An antibody facing the helical surface of this bacterial DUF433 domain-containing protein meets a mixed chemical problem. Oily side chains lie among charged ones, so the binder has to cover the former without stripping water from the latter and leaving them unpartnered.

Target sequence: MLQEFLISRDQEVMGGTPVFAGTRVPVQALIEELMAGRSIHEFQEGYPRVETEQIIELLRRVSEMLETAHI

Starting antibody Fv: VH: QVQLVQSGGEVKKPGASVKVSCKASGYTLTSGLLSWVRQAPGQGLEWMGWIHPNSGATKYAQKVQGRVSMTIDTHTSTANMELRSLRSDDTAVYYCAKPVYDKSTNTFTFGMDVWGQGTTVTVSS VL: DVVMTQSPLSLPVTLGQPASISCRSSQSLNLLNLPDLLSWFQQRPGQSPRRLIYKASDRDSGVPDRFSGSGSGTDFTLKISRVEAEDVGVYYCMQSLKYPFTFGGGTKVEIK

Predicted starting complex, target first:
């Protein structure tokens, strides 16, 4: 279970789309920006309410999930 | 000018609990992860966990999971770390550390660049 | 756990000479195209740690430019271009990509 600090799913926020907690920023937006070659800093300039540690923690969780899927 | 000022040293018996406080001066603890790190005598540094001030979310190192509680009182800008069921190998200097807020980018820096002065906890058998 | 191995453990240096400290992680710290989450700390005798370098090579504000960090993936280096008396202390690397965050064992820099 993810803590309130990282991700929230609220039906009144984009129909329950996963967003960074305390924001209306979809987690998918980070993935798309990184795939487009933008840095974390550039992402945060466009989405300043997302904290650096939320971004890094998300990426830690993705890394952990990938390790589990391959074991 | 951000400073973290920690509570004074303590001597405890095995099985007791200790609460170490860490107060931010000239700055309000609202975001950025505050970490706790300890250092046993003559040894290196060991990360214990972090707390997110605004949400209260925590992450603990597995070695101390179940014995540690980290809290923040945002009203007083004071973080607390409680370690229960103390053992002699919990003897260490305990530090709090947090990132610096960078006003030019409106973000916190990565990691632990401001450190408290340390609190010595001695667990004597 | 990611094991951080530093070498040398003890580094006696003549004033004004360069010093080089190695840090190797047991797992790559590279994740996507992100900066490696590797930091360097200095702990002078009797003092709290002080961060010198973060993101492998970024120097903190107020840290003299004689300190530089380099490396990526598993191999990282801290260099002091000309050692000064105030550089005596123990230097630690730390990774903050994977839990638990882990420090290297330390490198003690001494003036000989």
């Amino acid at each position: 279970m993810l803590q309130e600090f990282l991700i929230s799913r609220d039906q009144e926020v984009m129909g329950g789309t996963p967003v960074f907690a305390g924001t209306r920023v979809p987690v998918q937006a980070l993935i798309e920006e990184l795939m487009a070659g933008r840095s974390i800093h550039e992402f945060q300039e466009g989405y300043p309410r997302v904290e650096t540690e939320q971004i890094i923690e998300l990426l830690r969780r993705v890394s952990e999930m990938l390790e589990t899927a391959h074991i | 000018q951000v400073q973290l000022v920690q509570s004074g040293g303590e001597v405890k018996k095995p099985g007791a609990s200790v609460k170490v406080s860490c107060k931010a001066s000239g700055y309000t603890l609202t975001s950025g992860l505050l970490s706790w790190v300890r250092q046993a005598p003559g040894q290196g540094l060991e990360w214990m966990g972090w707390i997110h001030p605004n949400s209260g979310a925590t992450k603990y190192a597995q070695k101390v999971q179940g014995r540690v509680s980290m809290t923040i009182d945002t009203h007083t800008s004071t973080a607390n770390m409680e370690l229960r069921s103390l053992r002699s190998d919990d003897t260490a200097v305990y530090y709090c550390a947090k990132p610096v807020y960078d006003k030019s980018t409106n973000t916190f820096t990565f990691g632990m660049d401001v450190w408290g002065q340390g609190t010595t906890v001695t667990v004597s058998s | 756990d990611v094991v951080m191995t530093q070498s040398p453990l003890s580094l006696p240096v003549t004033l004004g000479q360069p010093a080089s400290i190695s840090c190797r992680s047991s797992q790559s710290l590279n994740l996507l195209n992100l900066p490696d989450l590797l930091s360097w700390f200095q702990q002078r005798p009797g003092q709290s740690p002080r961060r010198l370098i973060y993101k492998a090579s970024d120097r903190d504000s107020g840290v003299p430019d004689r300190f530089s960090g380099s490396g990526s993936g598993t191999d990282f280096t801290l260099k002091i271009s000309r050692v000064e008396a105030e550089d005596v202390g123990v230097y630690y690397c730390m990774q903050s990509l994977k839990y638990p965050f882990t420090f290297g064992g330390g490198t003690k820099v001494e003036i000989k």

Nothing here is measured: the complexes are predicted, and effects on binding are judged from those models. HC and LC mark the binder's heavy and light chains, each numbered sequentially. Every round edits the working design, the best so far, and is compared with it.

Q: If you tried HC S31Y/LC Y99F, what would you anticipate for binding?

A: A large predicted decline. LC Y99, in CDR-L3, lies against target E57 and R60 and hydrogen-bonds to both, while HC S31 only grazes target E51. The variant cannot be placed reliably. Phenylalanine lacks tyrosine's hydroxyl, a plausible cost, though the added bulk at HC 31 could also matter.

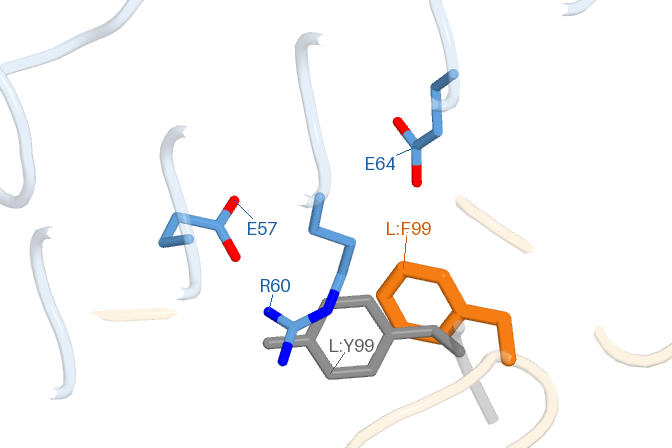
LC Y99F beside target E57, R60 and E64, with the old side chain gray, the new one orange and target residues blue. Dashes in these pictures mark polar contacts in a single prediction; the text goes by what most predictions agree on, which may be fewer bonds.

Q: Is HC N106G/LC K98R something I'd regret ordering?

A: Not really; predicted binding is about unchanged. Arginine keeps lysine's salt bridge to target E67 and adds a hydrogen bond to target S63, but HC H52 loses some contact with target E51. HC 106, in CDR-H3, makes no lasting contact either way. Neither edit is kept.

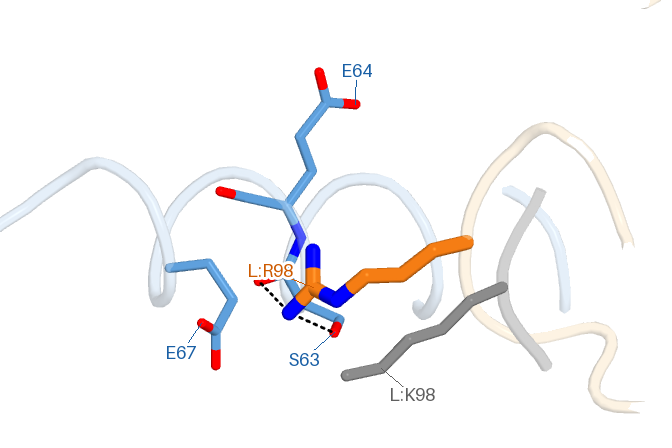
LC K98R with target S63, E64 and E67.

Q: If the HC N106G/LC S96D variant were made, would it lose grip?

A: No, its modelled grip tightens, and it becomes the working design. LC 96 keeps its backbone hydrogen bond to target R60 and now brings a negative charge near that arginine, which may help. HC F110 gains contact with target E53, while LC L97 and Y99 lose their hydrogen bonds to R60. HC 106 still has no steady partner, but neither edit is tested alone.

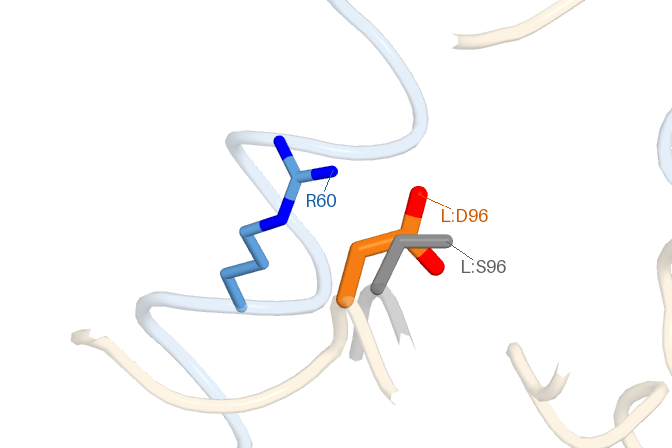
LC S96D next to target R60.

Q: Does HC A57V/LC L34D favour or disfavour binding?

A: The prediction disfavours it. LC L34, in CDR-L1, rests on the target's L34 and L59; aspartate instead meets target S39 and I40 and hydrogen-bonds to the backbone of I40 and H41. HC V57 settles against target F5, but LC L31 leaves target L59 and S63, and HC H52 loses its bond to target E51. The new polar contacts may not repay the lost hydrophobic ones.

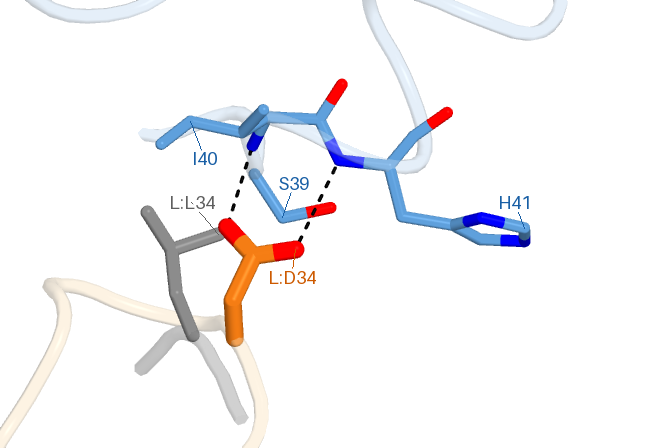
LC L34D with target S39, I40 and H41, the old binder laid onto the new pose.

Q: Real talk, is HC N54R/LC K98R bad news for binding?

A: No, the prediction is neutral. HC 54, previously without a steady partner, forms a salt bridge to target E51, and LC R98 again bonds to target S63 and E67. Exposed charge pairs compete with water, which may be why they add little. The working design stays.

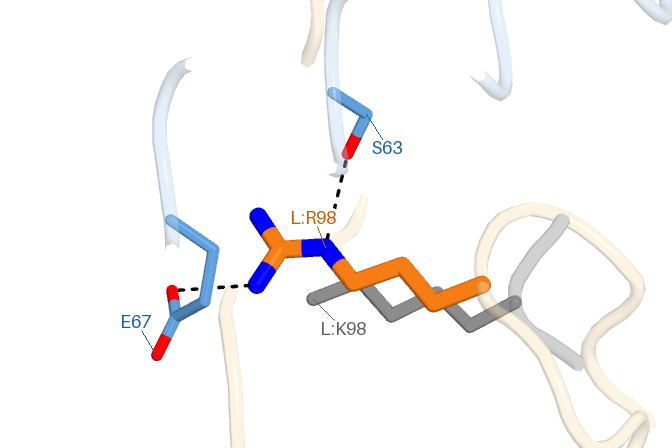
LC K98R with target S63 and E67.

Q: What would you expect from HC T58Y/LC Y99H?

A: A predicted decline. HC T58 only brushes target Q3, whereas LC Y99 hydrogen-bonds to target E57 and covers E57 and R60. Histidine is aromatic and polar but shorter, so it may not span the same gap. With no dependable model of the complex, the cause remains uncertain.

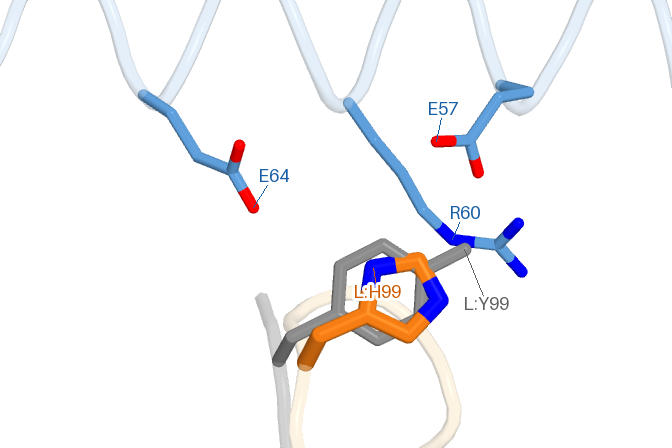
LC Y99H near target E57, R60 and E64.

Q: Would I regret ordering HC F110G/LC Y99A?

A: Probably; predicted binding is far worse, with no convincing placement. HC F110, in CDR-H3, covers target T52, E53 and I56, and LC Y99 covers target E57 and R60. Removing both rings presumably leaves this helix much barer, though their shares cannot be separated.

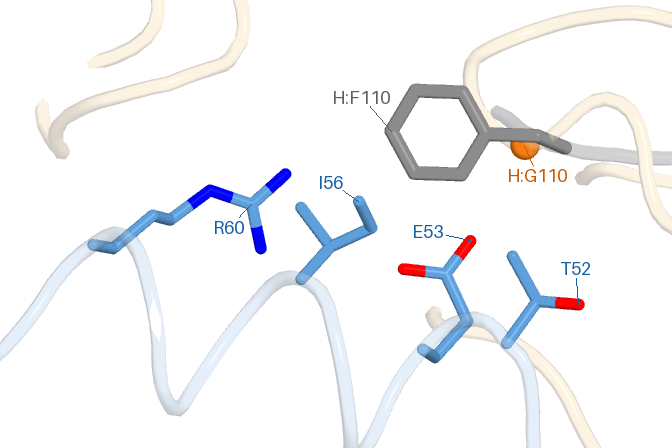
HC F110G with target T52, E53, I56 and R60, the variant laid onto the earlier design's pose.

Q: Would HC L33H/LC L31F loosen the hold on the target?

A: Yes, sharply in the model, which finds no trustworthy arrangement. HC L33, in CDR-H1, nestles against target F5 and E53, and LC L31 against target L59 and S63. Histidine adds polarity and phenylalanine adds bulk; either might spoil a fit suited to leucine.

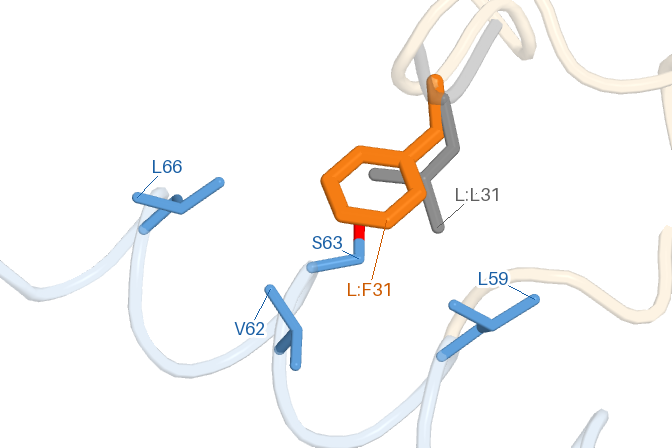
LC L31F near target L59, V62, S63 and L66.

Q: Does HC G32D/LC L34V work for or against binding?

A: Against, by prediction, and the pose becomes uncertain. HC G32 hydrogen-bonds through its backbone to target E51, so aspartate would bring like charges together. Valine keeps LC 34 hydrophobic but may be too short to reach the target's L34 and L59.

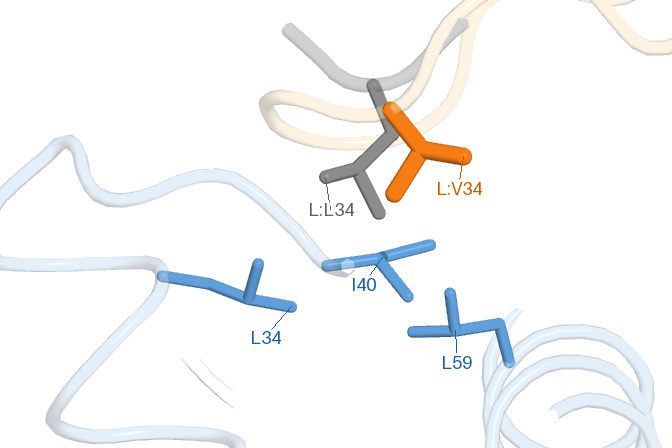
LC L34V near the target's L34, I40 and L59.

Q: Honestly, is HC S55I/LC L97S bad news?

A: Yes, predicted binding suffers. Isoleucine in CDR-H2 keeps contact with target F5 and adds A21. Serine at LC 97 gives up leucine's contact with target S63 and scarcely reaches R60. CDR-L1 also shifts: LC L31 trades target S63 for R60, and LC L32 meets target L59 and V62. These mixed changes point to no clear cause.

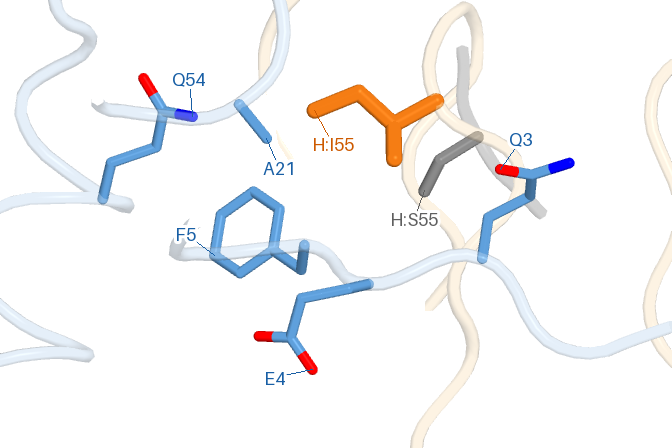
HC S55I among target Q3, E4, F5, A21 and Q54.

Q: If you tried HC S31G/LC Y99V, what would you anticipate?

A: A steep predicted decline, without a reliable pose. HC S31 has only a marginal contact with target E51 to lose, although glycine could loosen its loop. Valine at LC 99 offers neither a ring for target R60 nor a hydroxyl for target E57, making it the likelier suspect.

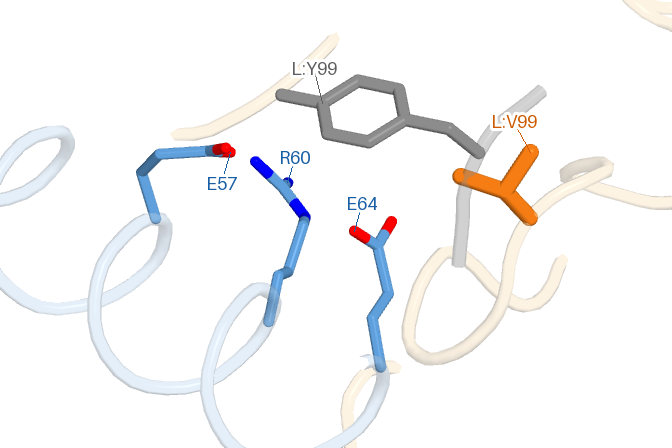
LC Y99V near target E57, R60 and E64.

Q: Is HC L33Q/G111R an order I'd regret?

A: Probably; binding is predicted to be much worse, and no firm placement emerges. HC L33 touches target F5 and E53, and the backbone of HC G111 hydrogen-bonds to E53. Arginine might seem a natural partner for that glutamate, but there may be no room for it. Glutamine, meanwhile, makes the surface facing F5 more polar.

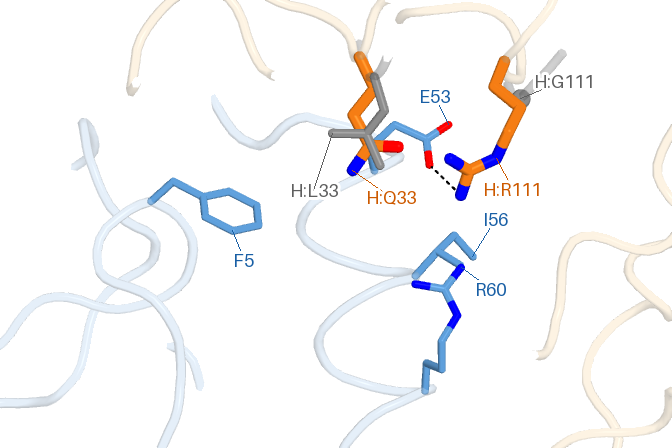
HC L33Q/G111R with target F5, E53, I56 and R60.

Q: Would the HC W50H/LC Y99N variant lose grip?

A: Yes, its computed grip loosens greatly, and its position is left in doubt. HC W50 lies against target F5, and histidine offers a smaller, more polar ring. Asparagine at LC 99 can hydrogen-bond, but probably lacks tyrosine's reach to target E57 and its broad face for R60.

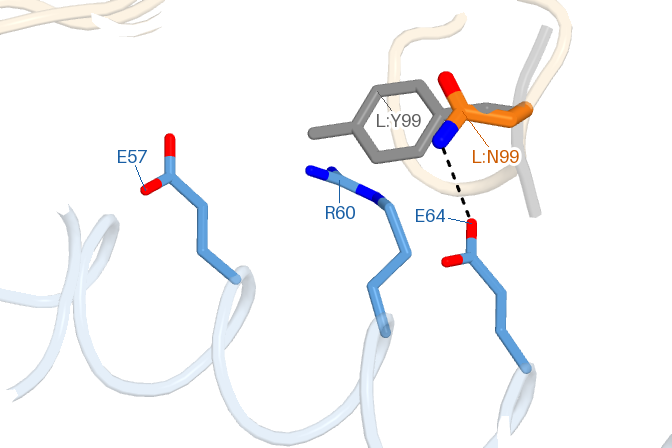
LC Y99N near target E57, R60 and E64.

Q: Does HC F108I/LC P35L favour or disfavour binding?

A: The model favours it, and both edits join the working design. HC 108 skims target T52 before and after, and LC L35 gains only faint contact with target I40 and I56. Elsewhere, LC L32 settles onto target L59, V62 and S63, while LC L31 lets go of S63 and HC F110 of I56. Replacing the rigid proline may let CDR-L1 seat better, though the pairing leaves that unproven.

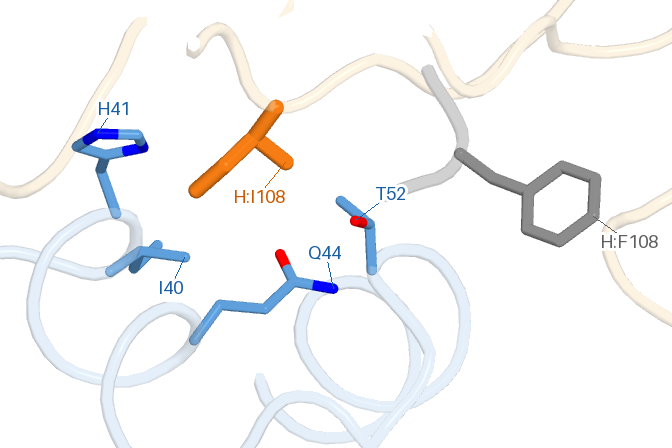
HC F108I with target I40, H41, Q44 and T52, the old binder laid onto the new pose.

Q: Real talk, is HC L33Y/I108R bad news?

A: Yes, modelled binding suffers. Tyrosine keeps contact with target F5 and E53 and adds a backbone hydrogen bond to E53, which HC P99 now also touches. Arginine, replacing a residue that grazed target T52, bonds to the backbone of target P48 and V50. The contacts do not explain the decline.

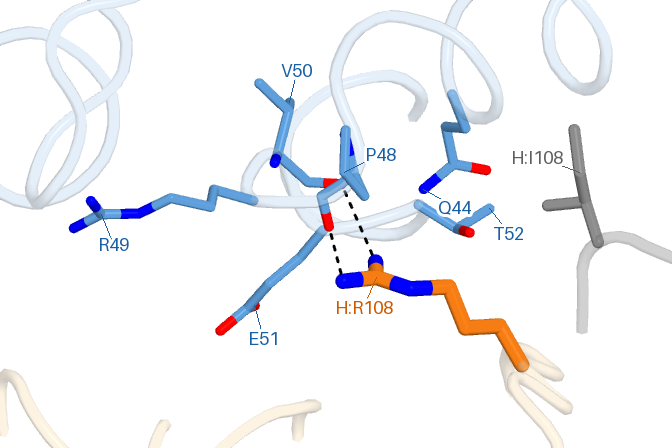
HC I108R with target Q44 and P48 through T52, the old binder laid onto the new pose.

Q: What would you expect from HC G106S/LC L97A?

A: Essentially no predicted change. HC 106 holds no steady contact, and LC 97 by now only brushes target R60, as leucine or alanine, so there is probably little to lose. LC L31 gains target R60 while LC L37 loses target I56. The edits are set aside.

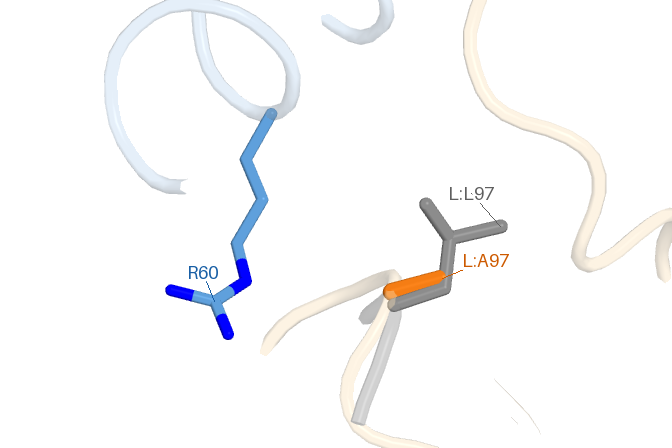
LC L97A beside target R60.

Q: Would I regret ordering LC D60S/K98R?

A: No, it improves predicted binding and becomes the working design. LC R98 keeps the salt bridge to target E67 and both touches and hydrogen-bonds to target S63. HC W50 gains target L2, and HC F110 regains target I56 as LC L37 leaves it. LC 60, in CDR-L2, has no steady contact, but removing its charge may suit this glutamate-rich site. Since K98R appeared in neutral pairs earlier, it cannot claim the gain alone.

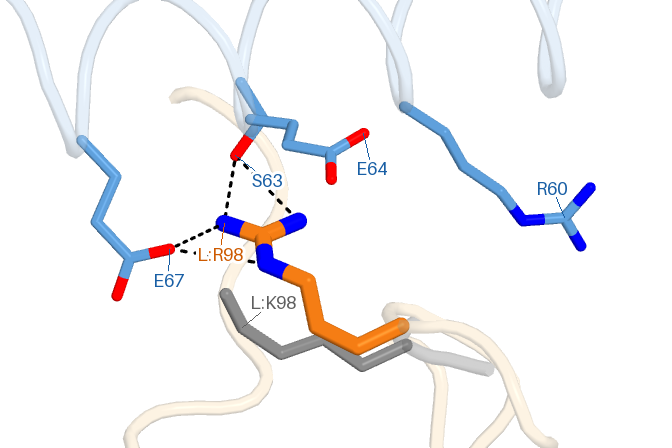
LC K98R with target R60, S63, E64 and E67.

Q: If HC G56V/LC D36N were made, would it lose grip?

A: No, its predicted grip stays about the same. Neither position engages the target steadily, before or after, which probably explains the indifference. HC F110 slips off target I56, and the edits are not kept.

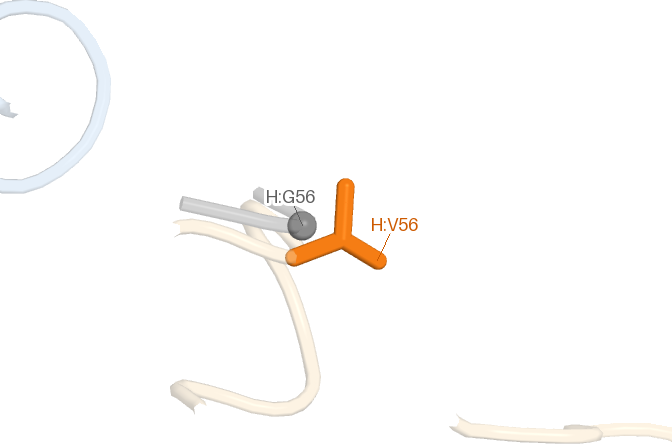
HC G56V, with no target residue close enough to be drawn.

The best design overall comes from round 17 and carries HC N106G/F108I and LC P35L/D60S/S96D/K98R. It is predicted to bind far better than the start, with moderate confidence in the modelled interface.

Final sequence: VH: QVQLVQSGGEVKKPGASVKVSCKASGYTLTSGLLSWVRQAPGQGLEWMGWIHPNSGATKYAQKVQGRVSMTIDTHTSTANMELRSLRSDDTAVYYCAKPVYDKSTGTITFGMDVWGQGTTVTVSS VL: DVVMTQSPLSLPVTLGQPASISCRSSQSLNLLNLLDLLSWFQQRPGQSPRRLIYKASDRSSGVPDRFSGSGSGTDFTLKISRVEAEDVGVYYCMQDLRYPFTFGGGTKVEIK

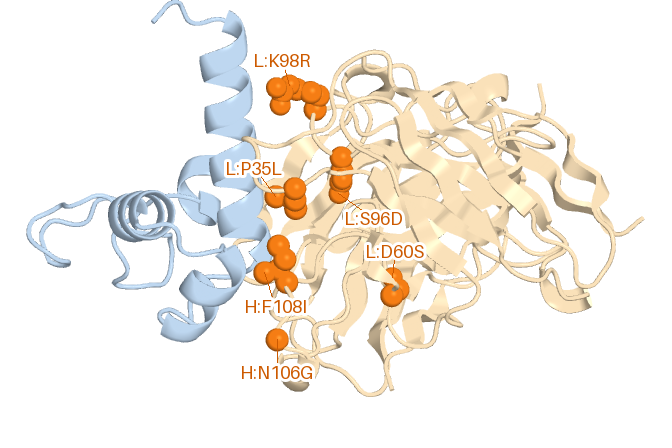
The whole final complex, target pale blue and binder pale orange, with side chains that differ from the start as orange spheres.

For this target, the predictions favour hydrophobic cover bordered by well-placed polar partners. HC L33 and W50 cover target F5, HC F110 spans target T52, E53 and I56, and HC I108 meets target I40 and H41. Leucines at LC 31, 32 and 34 face the target's L34, L59, V62 and S63.

Among the polar partners, the models favour tyrosine at LC 99 for target E57, aspartate at LC 96 for target R60, with which it finally forms a salt bridge, and arginine at LC 98 for target S63 and E67. HC H52 hydrogen-bonds to target E51, and glycines at HC 32, 106 and 111 offer backbone bonds to target E51, H41 and E53, respectively.

The predictions argue against replacing LC Y99, HC L33 or LC L34: every variant that does so fares worse, though always alongside another edit. They also caution against shrinking HC W50 or F110, crowding HC G32 or G111, and giving up hydrophobic contact just to gain hydrogen bonds.